# Fitting a nanobody to a cold-shock domain

The target is a cold-shock domain (CSD)-containing protein from the FCB group of bacteria: MTDEATTHATGTVEWFDAERGVGLISSDDGAAPCAVHAGTLRACGVASLAAGDRVRFQVRTEGGKRTATDLALLPAVQRWENEGGAVNPSA

The starting nanobody is: DVQLQESGGGLVQAGGSLRLSCAASGSFTFRGYSGWWRQAPGKEREFVARIERDGSTELADSVKGRFTISIDSAENTLALQMNRLKPEDTAVYYCFALSDDLYWGQGTQVTVSS

Computed backbone of the complex, before any changes:
């Protein structure tokens, strides 16, 4: 009925290395950072990550490593300025 | 498959120095995107130091001026030189390194007695 799931962790991208296709996410709960891979971004419809991006993700733990899966960017309200009520695209 | 192994931890008195090393298995070469985190019992993990892809270094404010991070190209190890150690530096120190994935070591205990 409802399509909302609240089991995902949230965090902040510390950095993403586009050349290697891997990055690091700090979990809000203070646990060890999670790796995130470019393949996961493509599977989740996320084009790229940048330092400071806020994300929702699931954590898969294997051999003591934490990997982000099922990742989505958390909405940034600042981006709504380009919505319908057009802002002057001035430089 | 990369395995990281920390060494150099131990017990040291406040004001002392300690040098941690991190070695990697296989054909991995330390060249950047590597560093150290630490975790004290009952506390959140804390970033300590990192070498960026361009060779620049980043240190947490709490360790600036006391810790130095470097890569020993001859030994192919990542090192953390820790000087003027304080009791609050007591923690398990983990190295990490990036290659095709982000790899973590198992940690080495550093204990600084007052």
């Amino acid at each position: 009925m409802t399509d909302e799931a609240t089991t995902h962790a949230t965090g902040t991208v510390e950095w993403f290395d586009a050349e290697r296709g891997v990055g690091l996410i700090s979990s809000d709960d203070g646990a060890a950072p999670c790796a995130v891979h470019a393949g996961t971004l493509r599977a989740c419809g996320v084009a790229s990550l940048a330092a400071g991006d806020r994300v929702r993700f699931q954590v898969r733990t294997e051999g003591g490593k934490r990997t982000a899966t099922d990742l989505a960017l958390l909405p940034a309200v600042q981006r709504w300025e380009n919505e319908g009520g057009a802002v002057n695209p001035s430089a | 498959d990369v395995q990281l192994q920390e060494s150099g931890g131990g017990l040291v008195q406040a004001g002392g120095s300690l040098r941690l090393s991190c070695a990697a298995s296989g054909s991995f070469t330390f060249r950047g995107y590597s560093g150290w985190w630490r975790q004290a019992p009952g506390k959140e993990r804390e970033f300590v130091a990192r070498i960026e892809r361009d060779g620049s270094t980043e240190l947490a404010d709490s360790v600036k001026g006391r810790f130095t991070i470097s890569i020993d190209s001859a030994e192919n190890t990542l090192a953390l030189q820790m000087n003027r150690l304080k009791p609050e530096d007591t923690a398990v120190y983990y190295c990490f390194a990036l290659s095709d994935d982000l790899y973590w070591g198992q940690g080495t205990q550093v204990t600084v007695s007052s």

The site spans several target strands, where hydrophobic W15, V22, L24 and A35 mix with polar E14, D17, H37 and K65. One adjoining loop carries E19 and R20, and another runs from D28 to P33. Numbering is sequential along each chain, with no antibody scheme applied.

Every binding verdict and structure here comes from computation, not measurement. Each mutant is built from and compared with the reference, the best nanobody so far, and its mutations carry forward only if it takes over that role.

## CDR3 and the neighboring loops

The first mutant, L102V, shortens a hydrophobic side chain in CDR3. The model cannot place the starting nanobody reliably, so none of its residues has known contacts. Should L102V be adopted, the target is expected to be held more weakly. The placement stays uncertain, leaving no structural explanation.

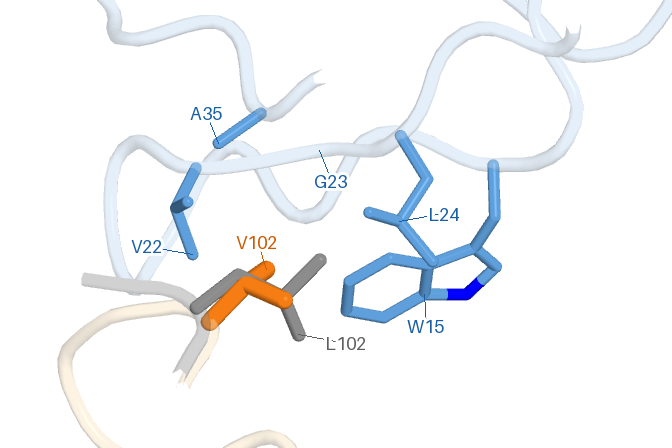
L102V with target W15, V22, L24 and A35, showing the old side chain in gray, the new one in orange and target residues in blue. Throughout, dashed lines are the polar contacts of just the one model drawn; a bond that most other predictions lack is treated as absent in the text.

Next, L102V is paired with S99G, which removes a hydroxyl-bearing side chain from CDR3. By the model's reckoning, this is a weaker binder than the reference. Glycine allows more backbone freedom, but no dependable docking emerges.

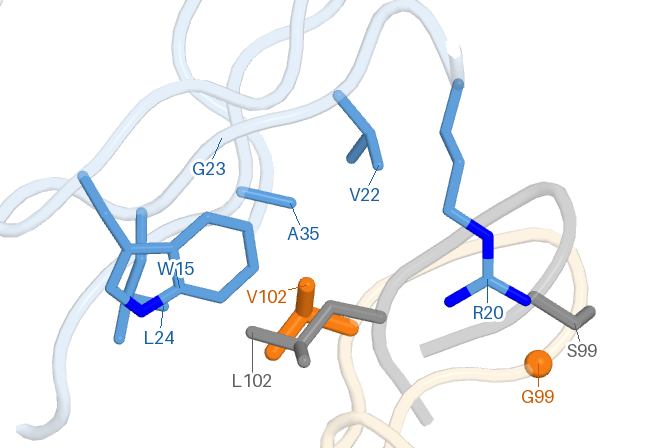
L102V and S99G with target W15, R20, V22 and L24.

L98R, S99P and D101H make CDR3 more positive and constrain its backbone. The predicted outcome against the reference is a loss. Without a trustworthy complex, charge and stiffness cannot be told apart as causes.

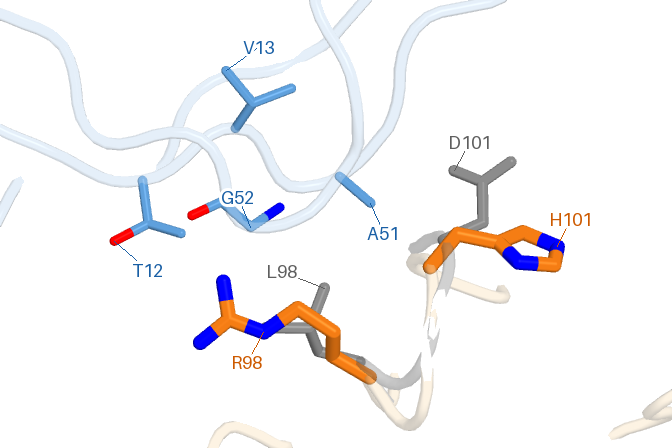
L98R and D101H with target T12, V13, A51 and G52, the old binder overlaid on the new pose.

Y33K replaces a CDR1 ring with a positive charge, while L98D and D101S relocate a negative charge within CDR3. Should these be adopted, the model expects a looser hold. It still finds no convincing orientation.

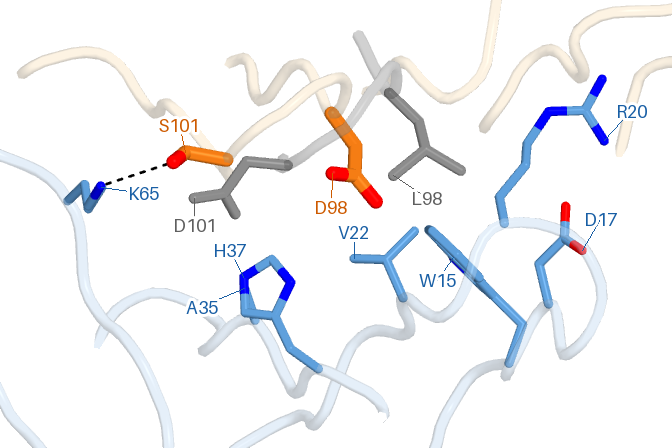
L98D and D101S with target W15, D17, R20, H37 and K65.

Y33F removes just a hydroxyl in CDR1, and D100T neutralizes an acid in CDR3. The model rates this mutant a weaker binder than the reference, with no reliable contacts to say why.

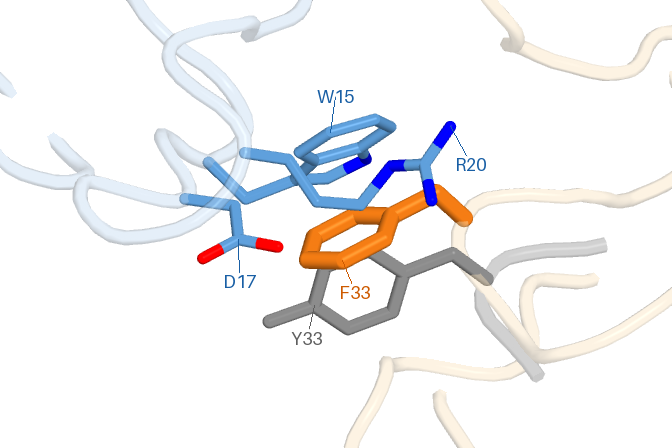
Y33F with target W15, D17 and R20.

R50M takes a positive charge out of CDR2, alongside L98E and S99G in CDR3. The computed result is a loss, and the docking remains unresolved. The starting sequence is still the reference.

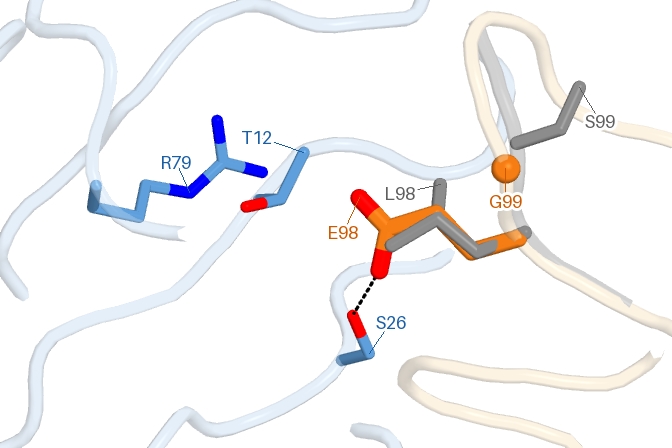
L98E and S99G with target T12, S26 and R79, the old binder overlaid on the new pose.

## Around target W15 and R20

R31D reverses a CDR1 charge, Y33V shrinks a nearby side chain, and F96Y adds a hydroxyl in CDR3. Should the three be adopted, the target is predicted to be held more tightly. This mutant becomes the reference, and it has a well-defined pose.

Binder D31 forms a salt bridge and a backbone hydrogen bond with target R20. Binder V33 rests against target W15, while binder Y96 hydrogen-bonds to that tryptophan and packs against both it and target L24. An acid plausibly suits the target's arginine better than another arginine does, and tyrosine offers a polar bond that phenylalanine cannot. The mutations arrive together, so none earns sole credit.

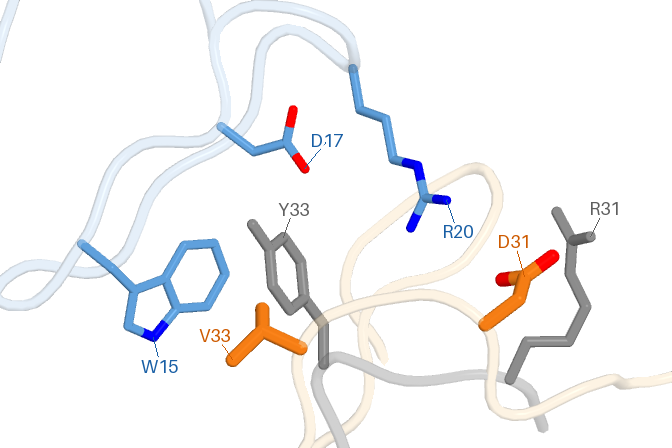
Y33V and R31D with target W15, D17 and R20.

D31H puts a mostly neutral ring in place of the aspartate paired with target R20. By the model's reckoning, this is a far weaker binder than the reference. The pose is no longer reliable, and since nothing else changes, the aspartate's bonds to R20 look like an anchor.

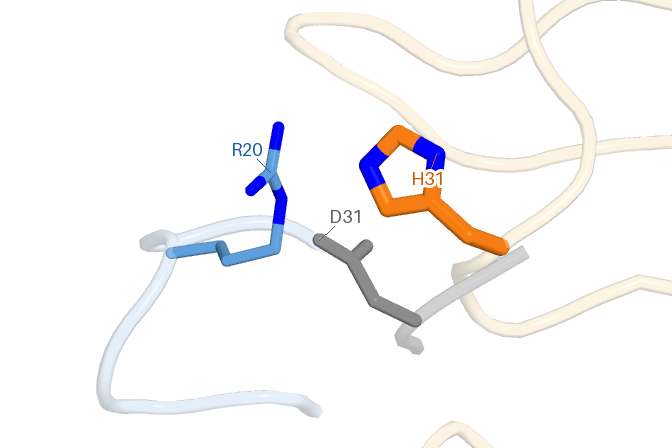
D31H with target R20.

D31E lengthens that same partner of target R20, while R50N replaces a CDR2 arginine that grazes target E14 and W15. The predicted outcome is a large loss, with no settled docking. The acid's reach may matter as much as its charge, though R50N could also be responsible.

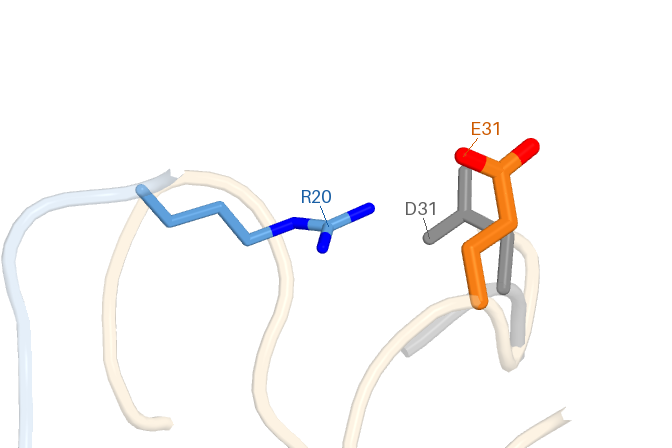
D31E with target R20.

Y96W enlarges the ring that bonds to target W15 and lies against L24. With it, D101E extends a CDR3 acid that brushes target V22 and H37. Should both be adopted, the expected grip is much weaker. The model loses track of the complex, perhaps because tryptophan is too bulky or lacks tyrosine's hydroxyl, although D101E may contribute.

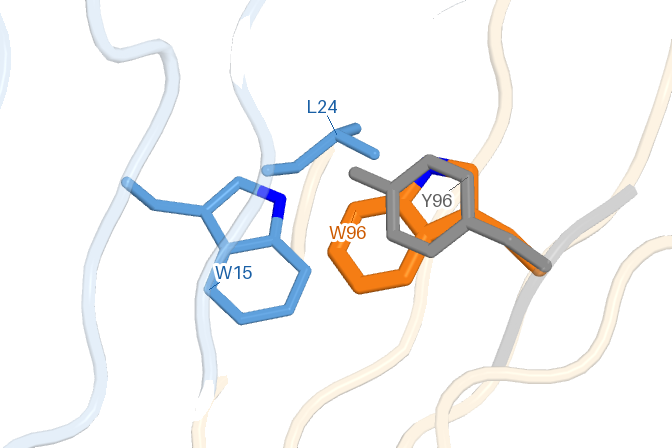
Y96W with target W15 and L24.

Y96N trades the same ring for a small amide, and S99L puts leucine where serine lightly meets target R20. The model judges this a weaker binder than the reference and cannot place it securely. Asparagine can form hydrogen bonds but probably cannot replace the ring's packing. The leucine's share is unknown.

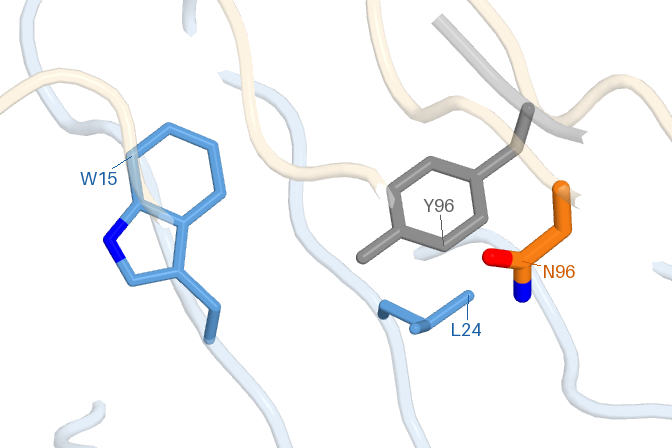
Y96N with target W15 and L24.

## The target's charged stretch, D17 to R20

G32E adds an acid where a CDR1 glycine skims target R20. L98Q changes a CDR3 leucine that lies against target W15, D17, R20 and V22 and has a backbone hydrogen bond with R20. Against the reference, the computed outcome is a heavy loss. No clear pose survives, so crowding at binder position 32 and poorer packing at 98 are only possibilities.

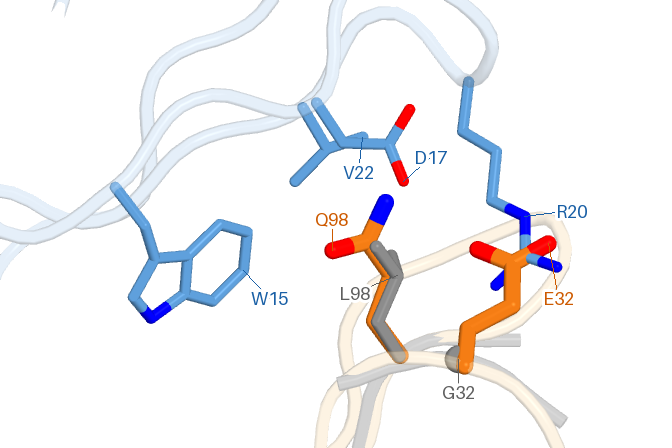
L98Q and G32E with target W15, D17, R20 and V22, the mutant overlaid on the earlier pose.

E52F puts an aromatic ring in place of a CDR2 acid with no consistent target contact. S99G removes the serine side chain at the edge of target R20. Should these be adopted, the model expects a tighter hold, and both enter the reference.

Binder G99 now has a backbone hydrogen bond with target R20, while binder F52 only grazes target W15. Elsewhere, binder D101 gains a hydrogen bond to target H37 and binder R45 meets target A31, though binder Q39 loses its bond to the backbone of target G30. Glycine may let CDR3 settle closer, but the change at 52 could matter too. S99G also appears in two early predicted losses, so any benefit may depend on context.

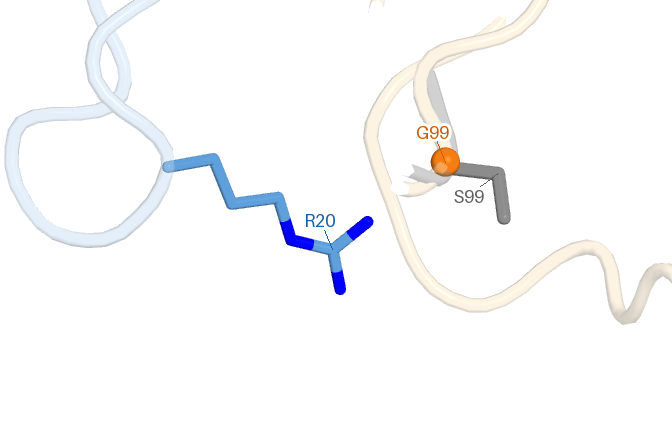
S99G with target R20.

R53K changes a CDR2 arginine that sits near the like charge of target R20. L98E puts an acid in place of the leucine contacting target W15, D17, R20 and V22. By the model's reckoning, this is a far stronger binder, and it becomes the reference.

Binder K53 lies against target D17 and forms salt bridges with D17 and E19, though R20 is still close. Binder E98 keeps the backbone bond and the packing with target W15, D17 and R20, despite sharing D17's charge. Binder R45 slips off target A31, as does binder W104 from target L24. The new salt bridges are a tempting explanation, but neither mutation is tested alone.

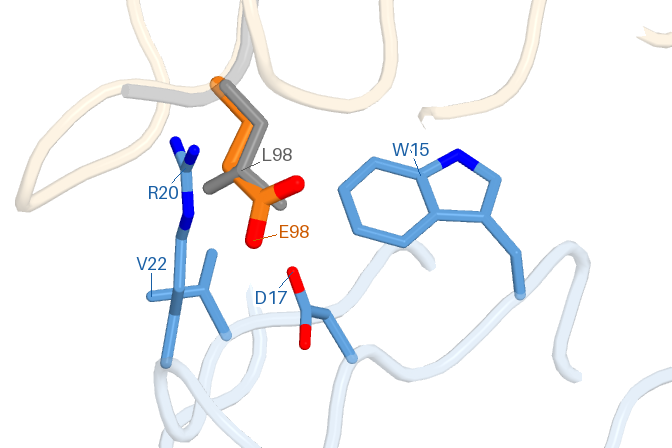
L98E with target W15, D17, R20 and V22.

K53R restores arginine where lysine bridges target D17 and E19, and E98R reverses the charge lying against target W15, D17 and R20. The predicted outcome is a large loss, and the docking becomes uncertain. The previous reference docks with R53 and differs only at position 98, so suspicion falls on R98, perhaps repelled by target R20.

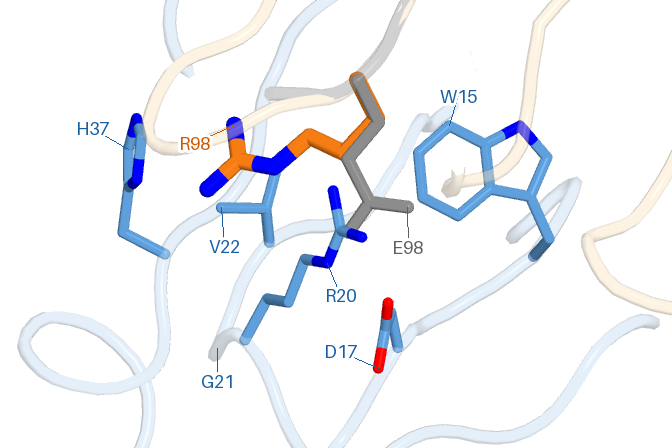
E98R with target W15, D17, R20 and V22, the mutant overlaid on the earlier pose.

V33I enlarges a contact with target W15, K53S removes the lysine paired with target D17 and E19, and E98N shortens and neutralizes the acid beside target R20. Should all three be adopted, the target is predicted to be held far more weakly.

Binder I33 still meets target W15, but binder S53 finds no lasting partner. Binder N98 contacts target W15 and V22 and hydrogen-bonds to D17. Although binder D101 gains packing with target H37, the hydrogen bonds from binder Y96 and G99 disappear. Losing those along with the salt bridges probably outweighs the additions.

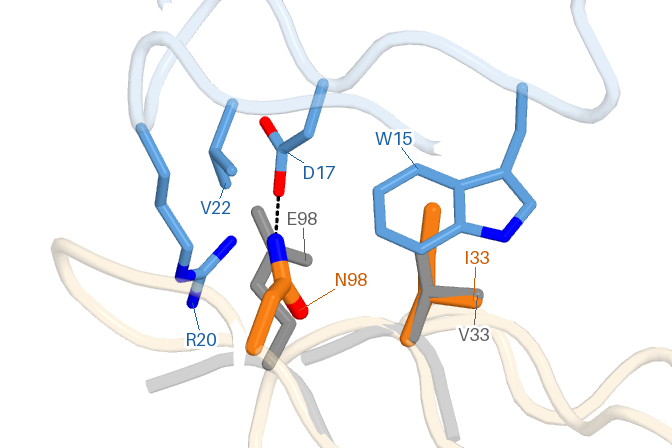
E98N and V33I with target W15, D17, R20 and V22.

## From target R20 across to L24 and A35

D31P and G99D replace two residues that hydrogen-bond to target R20, while L102Y enlarges the leucine touching target W15 and A35. The model rates this a far weaker binder than the reference and gives it no dependable pose. Proline cannot make the aspartate's salt bridge, a likely cost, and added bulk at binder positions 99 and 102 may compound it.

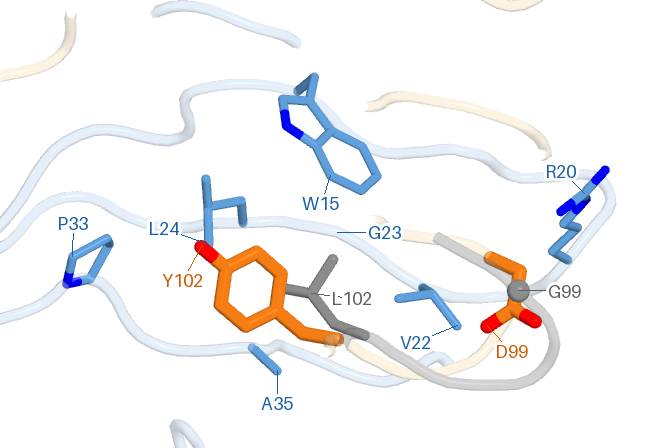
L102Y and G99D with target W15, R20, L24 and A35, the mutant overlaid on the earlier pose.

L102V, on its own, shortens that leucine against target W15 and A35. With the reference as the point of comparison, the predicted outcome is a gain, and the mutation is kept.

Binder V102 retains both contacts and adds target L24. Binder W104 also regains L24, and binder D101 packs against target H37, though binder G99 gives up its bond to target R20. The smaller side chain may let the surfaces nest more closely. The same mutation is a predicted loss in the starting nanobody, which suggests that it helps only once the surrounding interface is established.

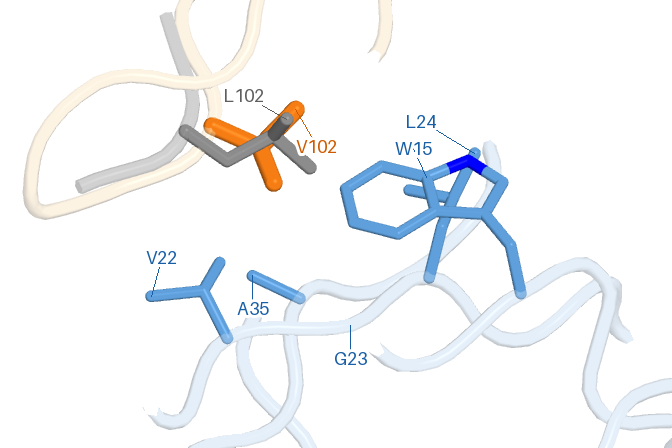
L102V with target W15, V22, L24 and A35.

## The whole interface

The best design carries R31D, Y33V, E52F, R53K, F96Y, L98E, S99G and L102V. It has a confidently modelled interface and is predicted to bind far better than the start.

Its sequence is: DVQLQESGGGLVQAGGSLRLSCAASGSFTFDGVSGWWRQAPGKEREFVARIFKDGSTELADSVKGRFTISIDSAENTLALQMNRLKPEDTAVYYCYAEGDDVYWGQGTQVTVSS

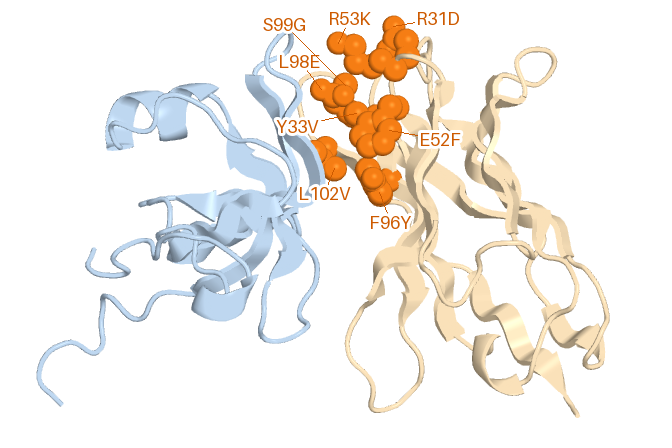
The final complex, with the target in pale blue, the binder in pale orange and side chains that differ from the start as orange spheres.

The predictions favor a binder that surrounds target W15 and L24 with closely fitting side chains: compact valines at 33 and 102, and a tyrosine at 96 that both packs and hydrogen-bonds. The binder's framework tryptophans, W37 and W104, extend this patch over target L24 and P33.

Around that core, they favor well-placed charges. The clearest case is aspartate at binder position 31, facing target R20. Binder K53 pairs with target D17 and E19, binder R50 with target E14, and binder D1 and D101 with target K65. Beside target R20, the preferred design has glutamate at 98 and glycine at 99, though each arrives with another mutation.

The predictions argue most directly against replacing binder D31. With less certainty, because the mutations come in groups, they also disfavor giving up K53, swapping Y96 for a larger ring or a small amide, putting arginine or an amide at 98, and adding bulk at 32, 99 or 102.